# A nanobody interface on a single-stranded DNA-binding protein

The target, a single-stranded DNA-binding protein from Bdellovibrionota: MNQQEIIIYGRLGKNPVLRQTKKKKPFCTFTLAEQIQGEEKPRWHNIVMWEKESEHWAKTLRKGSAIFVRGRVSEKEFQKDTGELKQYREINADSIGIIQTL

The starting nanobody (VHH): QVQLQESGGGLVQPGGSLRLSCAASGFTDSIKTAGWFRQAPGKEREFVAASLWGGGSTNYADSVKGRFTISTDNAKNTVYLQMNSLNSGDTAVYYCAADDWPDVELLYSSNWVYWGQGTQVTVSS

Here is the predicted structure of the unmutated complex.
Amino acid sequence: MNQQEIIIYGRLGKNPVLRQTKKKKPFCTFTLAEQIQGEEKPRWHNIVMWEKESEHWAKTLRKGSAIFVRGRVSEKEFQKDTGELKQYREINADSIGIIQTL
Amino acid sequence: QVQLQESGGGLVQPGGSLRLSCAASGFTDSIKTAGWFRQAPGKEREFVAASLWGGGSTNYADSVKGRFTISTDNAKNTVYLQMNSLNSGDTAVYYCAADDWPDVELLYSSNWVYWGQGTQVTVSS
Repeated sequence: MNQQEIIIYGRLGKNPVLRQTKKKKPFCTFTLAEQIQGEEKPRWHNIVMWEKESEHWAKTLRKGSAIFVRGRVSEKEFQKDTGELKQYREINADSIGIIQTL
Repeated sequence: QVQLQESGGGLVQPGGSLRLSCAASGFTDSIKTAGWFRQAPGKEREFVAASLWGGGSTNYADSVKGRFTISTDNAKNTVYLQMNSLNSGDTAVYYCAADDWPDVELLYSSNWVYWGQGTQVTVSS
């Protein structure tokens, strides 16, 4: 289990996708744009919400939804045909909260 | 926003070979996984093969393993399906698919966001 915990505030870049594992367990994926003060481009995060609330959040969230995500970071590494190692970072969400602006 | 277009389908005799191509255009930088599905008349669309974009990992349906090979060409934004030793059970419309999730175990068509229009492959004596 990855022990690094992170909290991200941002907006969804596109509608969530509800997916199934090989064994038909549901999970939901989306991207989250975190705006960092002083940077022109947002920082993008790959978010995964497993089983429990994945169907709910896939139905509730939309492109542009403002949320916070509390979760744990995991990294995958794979090698391209060229020999280049590429790393894929994802956040396994434990909690999602909808943010309303005043 | 991502568009996929298949080509290379056609009529082939049993034991023959075909190579399918799928060209991706639009915002292709987000694509992490490419795949092929097929659908015979009256049946559900079924998984054939998947590859991480740029290589590194692949997955095949048991029915095509050892006969079909998926590959990608980053320079041309193209994914291929080399089909060898074709038999009548391979007759179907073949669909190219792409997705932004880097996982070759996306076995269900509902997992995939981008789809081509399909190309017919017919294996007949």

The site lies mostly on the target's strands. One part, from K14 to K24, is rich in positive charge and includes R19 and K22. Target F27, T29, V48, Y88 and E90 offer a partly hydrophobic surface, and the segment from K76 to D81 completes the site. The starting binder meets the first two parts with CDR3 and the third with CDR2.

Residues are numbered sequentially along each chain, not by an antibody scheme. All structures and binding effects here are computer predictions, and none has been measured. Each candidate is made from the best design so far and compared with it.

## The CDR2 glycines

The first candidate carries G55Y/D99G, and the predicted effect is strongly negative. In the starting design, binder G55 only grazes target Q79, K80 and D81, while binder D99 forms a salt bridge with target R19. The candidate has no reliable modelled pose, so its contacts are unknown. Added bulk in CDR2 and the missing charge in CDR3 are both plausible causes.

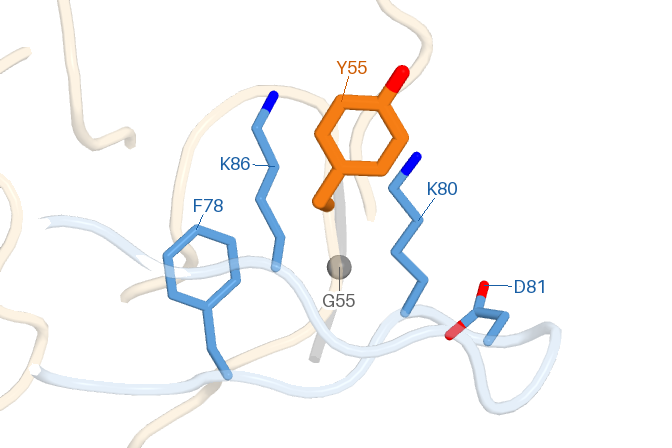
G55Y is shown with the old side chain in gray, the new one in orange, and target F78, K80, D81 and K86 in blue. In every panel, a dashed line is a polar contact in that particular model; the text follows the consensus of the predictions, so the two can differ.

G54N is computed to be unfavorable. Binder G54 makes a backbone-to-backbone hydrogen bond with target D81, whereas asparagine rests against target K80 without that bond. Glycine allows close approaches and backbone angles that other residues find difficult, and the pairing may depend on this freedom.

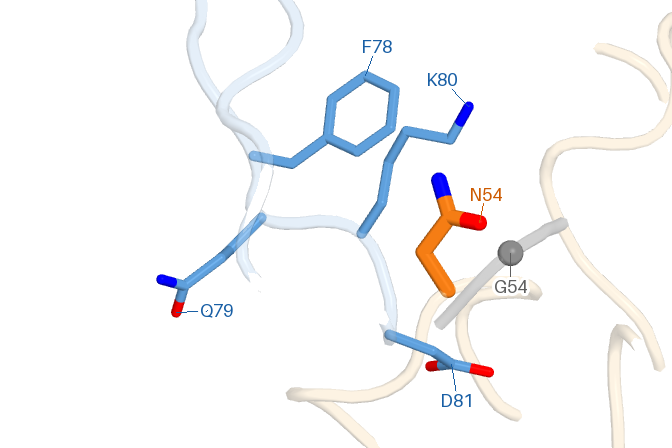
G54N is shown beside target F78, Q79, K80 and D81.

## Binder Y108 and the target's Q20–K24 stretch

For Y108A, again made from the starting design, the predicted effect is strongly negative. This CDR3 tyrosine lies against target Q20, K22 and K24 and hydrogen-bonds to the backbone of K22. Tyrosine suits such a place because its ring can cover the hydrocarbon portions of long polar side chains while its hydroxyl finds a polar partner. Alanine offers neither feature, and the candidate cannot be placed with confidence.

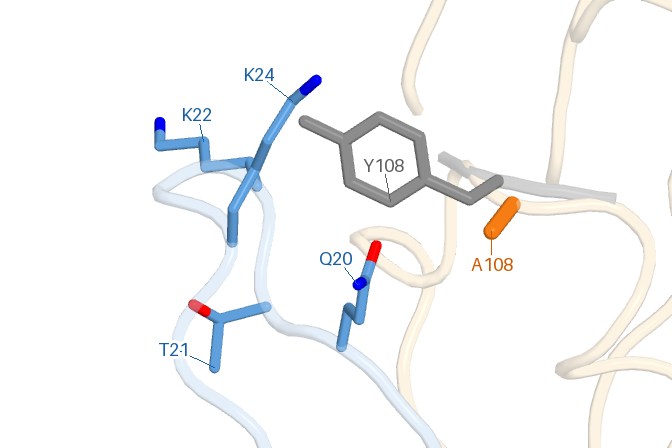
Y108A is shown among target Q20, T21, K22 and K24.

P102M/Y108S is computed to be highly unfavorable. Beforehand, binder P102 touches target Y88; afterward, no dependable pose emerges. Serine keeps a hydroxyl at 108 but lacks tyrosine's reach and surface, and methionine removes proline's restraint on the loop. Either swap could contribute.

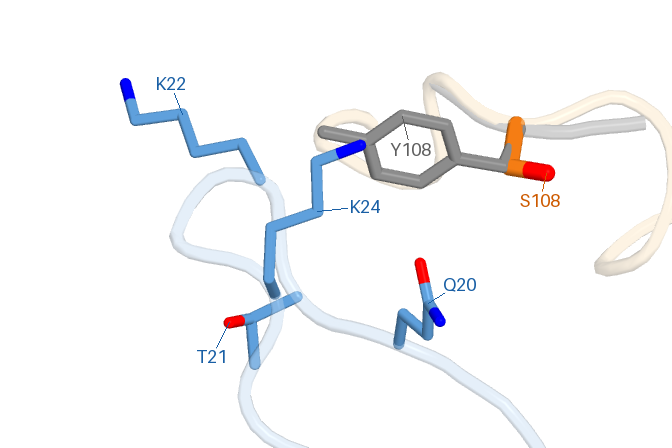
Y108S is shown with target Q20, T21, K22 and K24.

With D99E/Y108F, the predicted effect is strongly negative. Both swaps are chemically conservative: glutamate lengthens the acid that pairs with target R19, and phenylalanine keeps the ring at 108 while dropping its hydroxyl. Even so, the modelled complex is too uncertain to show which interactions survive.

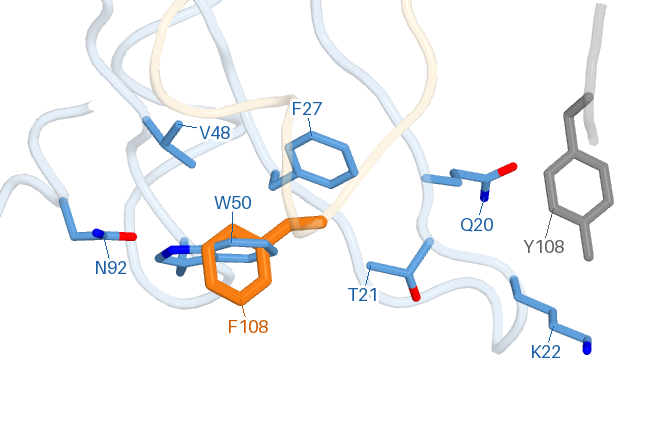
Y108F is shown with the candidate laid onto the earlier design's pose, near target Q20, T21, K22, F27, V48, W50 and N92.

The pair L52F/Y108Q is computed to be very unfavorable. Binder L52, in CDR2, rests on target F78, where a larger ring might not fit. Glutamine at 108 can form hydrogen bonds but has no aromatic face to lay against the target's lysines. Without a trustworthy pose, both explanations are tentative. The starting design remains the best design so far.

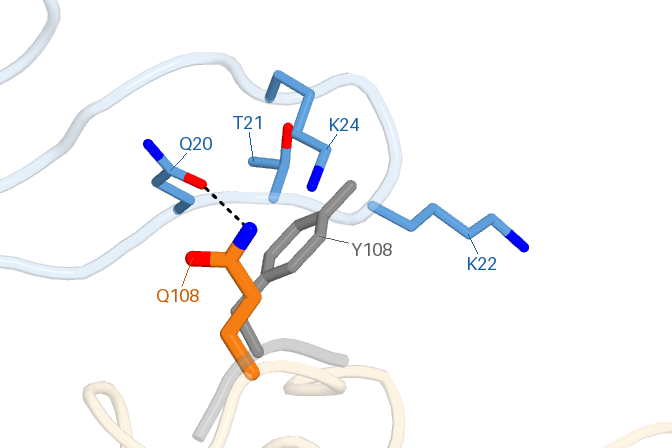
Y108Q is shown next to target Q20, T21, K22 and K24.

## Polar contacts across CDR3 and CDR2

The next candidate carries D100E, and its predicted effect is positive. Binder D100 forms salt bridges with target K14 and R19. Glutamate, longer by one methylene group, gives up R19 but keeps the bridge to K14 and also lies along that lysine. Elsewhere, binder K32 gains contact with target Y88 as binder W101 loses it, and binder S57 meets target F78.

The benefit may come from a better fit to K14, from these adjustments, or from both. D100E is carried forward in the new best design so far.

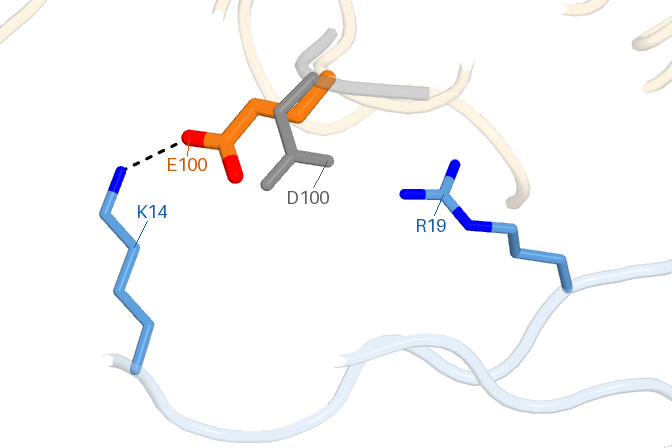
D100E is shown with target K14 and R19.

On that background, G54S is computed to be strongly unfavorable. Like asparagine, serine touches target K80 and loses the backbone pairing with target D81. A backbone hydrogen bond from binder W53 to K80 also disappears, as does the contact between binder S57 and target F78. Even a small side chain at 54 seems enough to disturb how CDR2 sits.

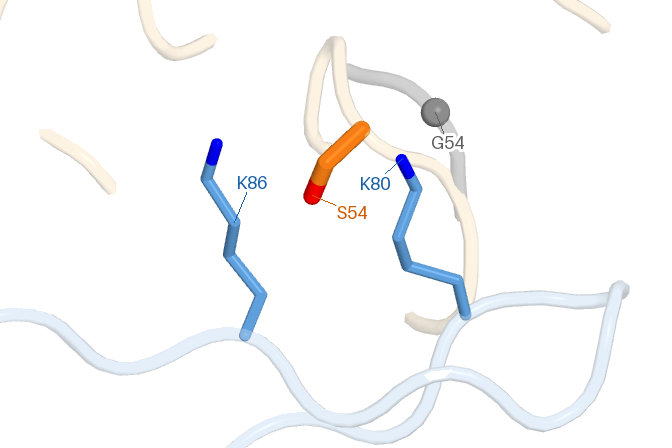
G54S is shown near target K80 and K86.

Y108F, now without a partner swap, has a negative predicted effect. Phenylalanine still touches target K22, but the hydrogen bond to its backbone and the contacts with target Q20 and K24 are gone. The pose also shifts. Binder D62 gains a salt bridge with target K22, and binder W101 and D103 reach target N46 and Y88, respectively. Meanwhile, binder K32, W101 and L107 lose their respective contacts with target Y88, R19 and K22.

Since the swap removes only a hydroxyl, that group probably helps hold the binder in register. The new contacts evidently do not make up for the losses.

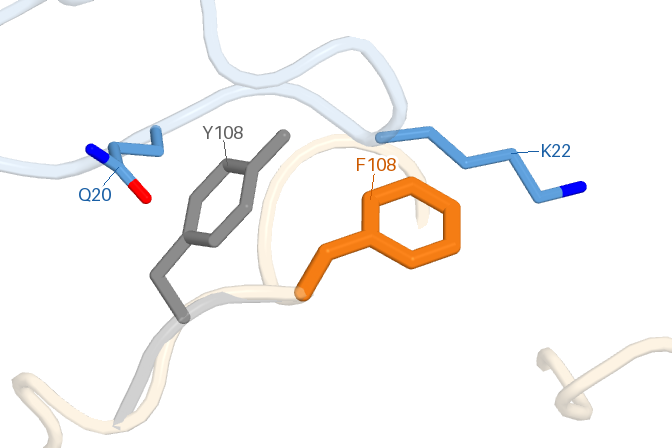
Y108F is shown with the old binder laid onto the new pose, beside target Q20 and K22.

## The acids facing target R19 and K22

W53E/D99E is computed to be highly unfavorable. In the best design so far, binder W53 has its backbone hydrogen bond to target K80, and binder D99 pairs with target R19. The candidate yields no credible pose. D99E has now appeared in two unfavorable pairs but never alone, so its own effect is unknown.

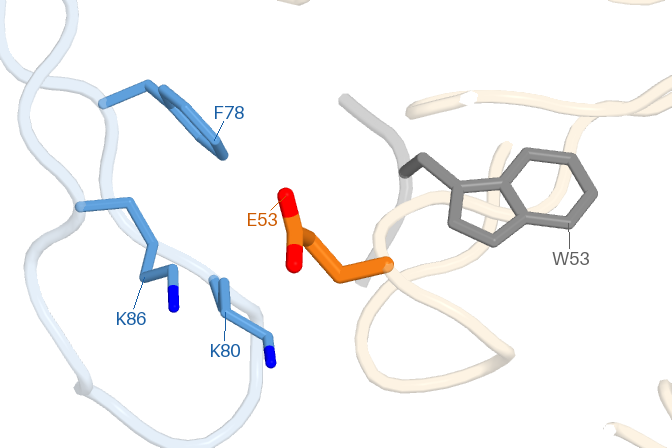
W53E is shown with target F78, K80 and K86.

For the single swap D99S, the predicted effect is strongly negative. Serine is short and neutral, so it cannot replace the salt bridge to target R19, and the binder's placement becomes uncertain. This candidate isolates position 99 and suggests that its carboxylate matters, perhaps especially now that binder E100 does not pair with R19.

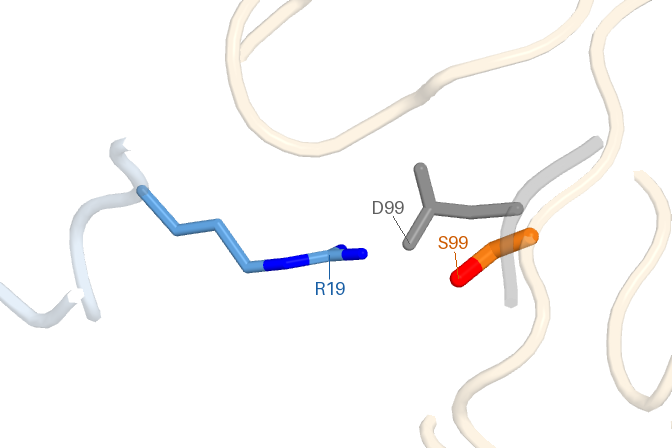
D99S is shown facing target R19.

E105R/Y108R is computed to be very unfavorable. Binder E105 forms a salt bridge with target K22, the same lysine that binder Y108 rests against. The swaps bring positive charges to an already positive stretch, making repulsion a reasonable guess. They also remove the tyrosine, however, and there is no reliable pose to help separate these causes.

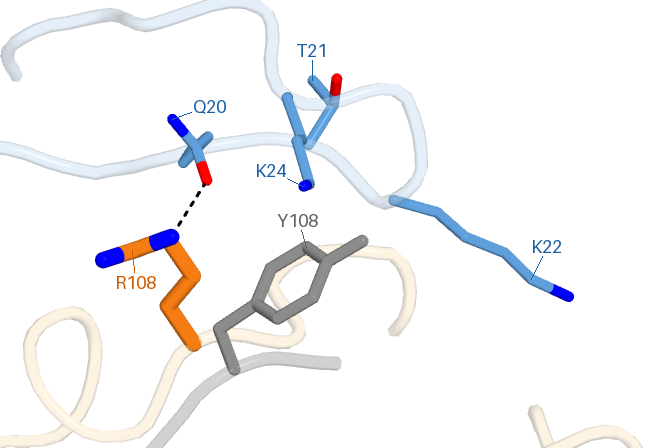
Y108R is shown among target Q20, T21, K22 and K24.

## The hydrophobic surface and the target's K76–D81 segment

The predicted effect of W101M is negative. This CDR3 tryptophan spreads across target R19, F27, T29, V48 and E90, whereas methionine reaches only R19 and F27. Binder G56 gains a backbone hydrogen bond to target D81, and binder P102 meets target F78, but binder K32, S57 and E100 no longer nestle against target Y88, F78 and K14, respectively. A narrow, flexible chain appears to be an incomplete substitute for the broad indole ring, although both are hydrophobic.

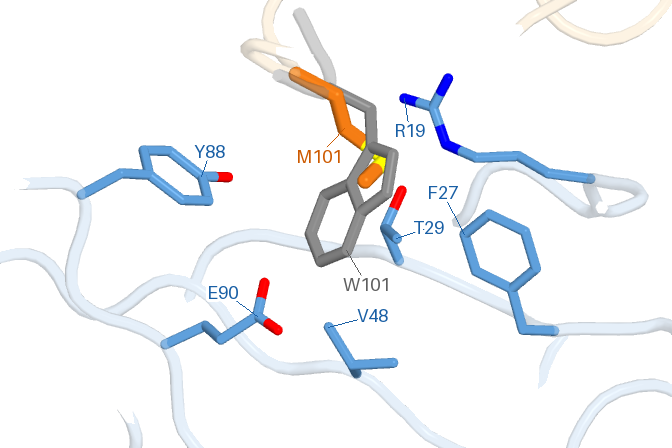
W101M is shown over target R19, F27, T29, V48, Y88 and E90.

G54E is computed to be strongly unfavorable. Glutamate lies against target K80 and forms salt bridges with K80 and K86, and binder G56 gains a backbone hydrogen bond to target D81. Yet position 54 loses its own pairing with D81, binder W53 loses its bond to K80, and binder S57 leaves target F78. Asparagine, serine and glutamate all give up the same backbone pairing, which suggests that the fit glycine allows is worth more here than added charge attraction.

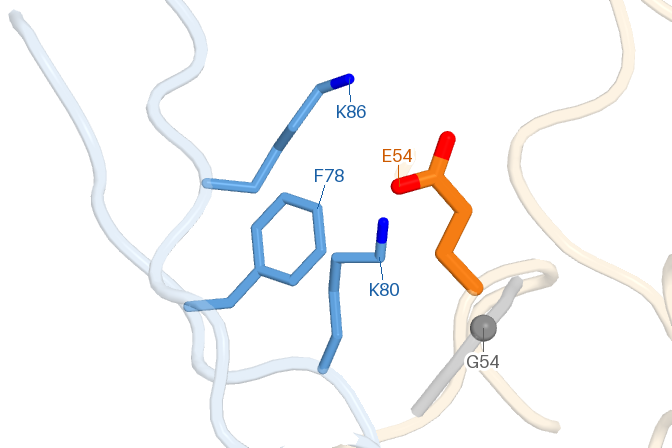
G54E is shown beside target F78, K80 and K86.

For P102V/E105D, the predicted effect is positive. Valine keeps proline's contact with target Y88 and adds a backbone hydrogen bond to target K76, possibly because removing the proline ring lets the main chain adjust. The shorter acid at 105 retains the salt bridge with target K22 and now also sits against that lysine. Neither swap is tested alone, so the credit belongs to the pair. Both join D100E in the best design so far.

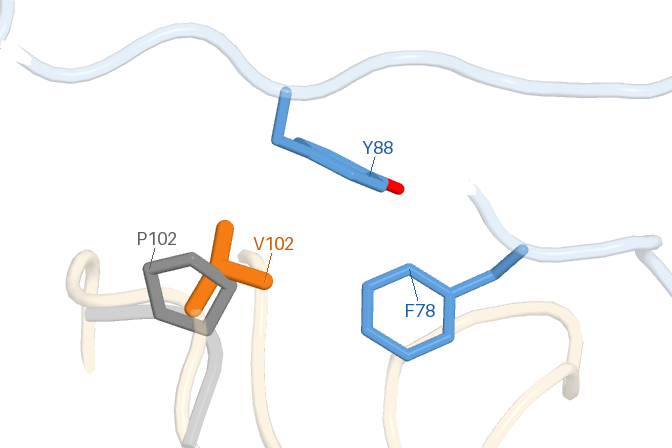
P102V is shown with target F78 and Y88.

## The target backbone around Q20

G54M/N111L is computed to be highly unfavorable. Binder N111 lies against target R19, makes a backbone hydrogen bond to it, and also hydrogen-bonds to the backbone of target Q20. Leucine is similar in size but has no polar side-chain group, and methionine replaces the glycine that pairs with target D81. The resulting pose is unreliable. Because other swaps at 54 are unfavorable alone, this result says little about N111 itself.

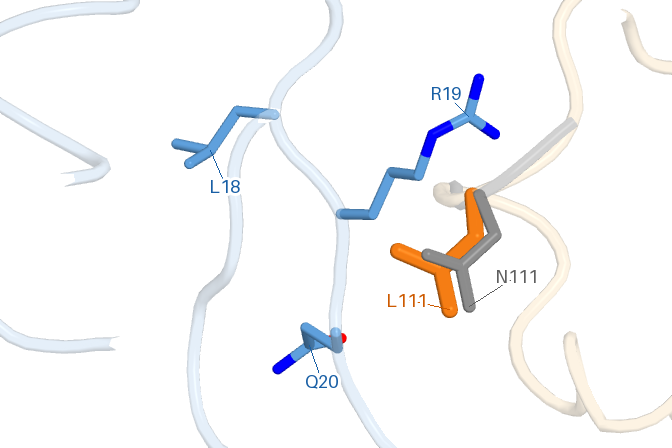
N111L is shown with the candidate laid onto the earlier design's pose, near target L18, R19 and Q20.

Y108L has a strongly negative predicted effect. Leucine keeps contact with target Q20 but loses target K22 and K24, along with the hydrogen bond to the K22 backbone. Hydrophobic bulk alone seems insufficient here, consistent with a role for both the ring and its hydroxyl.

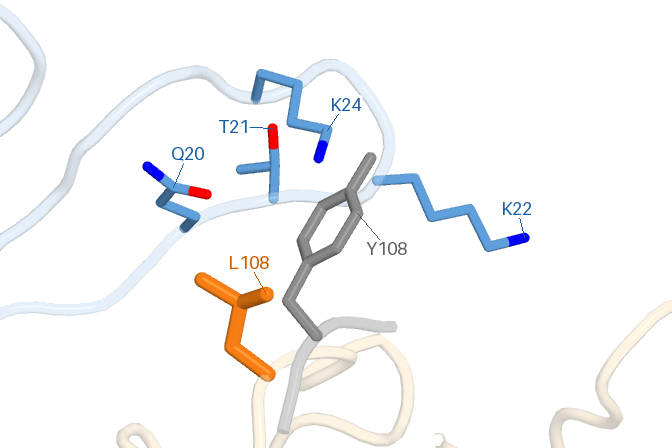
Y108L is shown with target Q20, T21, K22 and K24.

## The whole interface

The best design overall carries D100E/P102V/D105 in place of the starting D100, P102 and E105, that is, the swaps D100E/P102V/E105D. It is computed to be far more favorable than the start, and its interface is predicted with confidence.

Its sequence is: QVQLQESGGGLVQPGGSLRLSCAASGFTDSIKTAGWFRQAPGKEREFVAASLWGGGSTNYADSVKGRFTISTDNAKNTVYLQMNSLNSGDTAVYYCAADEWVDVDLLYSSNWVYWGQGTQVTVSS

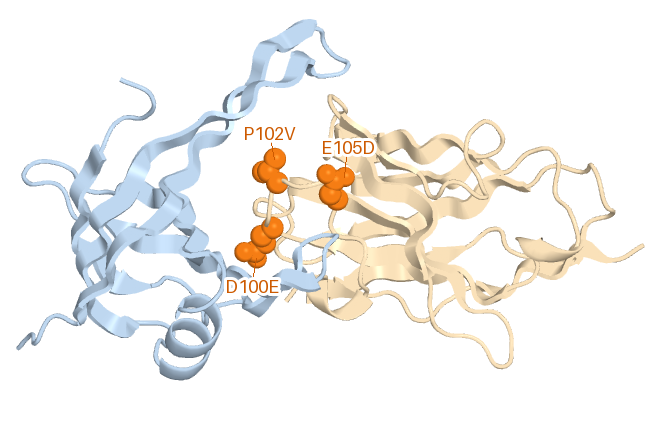
The final complex is shown with the target in pale blue, the binder in pale orange, and the side chains changed by D100E/P102V/E105D as orange spheres.

## What this target wants from a binder

The predictions favor a CDR3 that meets the target's positive charges with acids: binder D99 for target R19, E100 for K14, and D105 for K22. Length appears to matter as well as charge, since glutamate is preferred to aspartate at 100. Aspartate at 105 is supported only together with binder V102, which touches target Y88 and makes a backbone hydrogen bond to K76.

They also favor a broad tryptophan at binder position 101, over target F27, T29 and V48, and a tyrosine at 108, with its ring against the Q20–K24 stretch and its hydroxyl available to the K22 backbone. In CDR2, they favor glycine at 54 for backbone pairing with target D81. Binder K32, L52, W53, G55, S57, L107, N111 and V113 supply further modelled contacts, though none is tested alone.

The swaps to avoid, according to these predictions, are adding a side chain at 54, removing the acid at 99, trading the indole at 101 for a slimmer chain, and replacing Y108, even with phenylalanine. Arginines facing target K22 also look risky, though that evidence comes from a paired swap.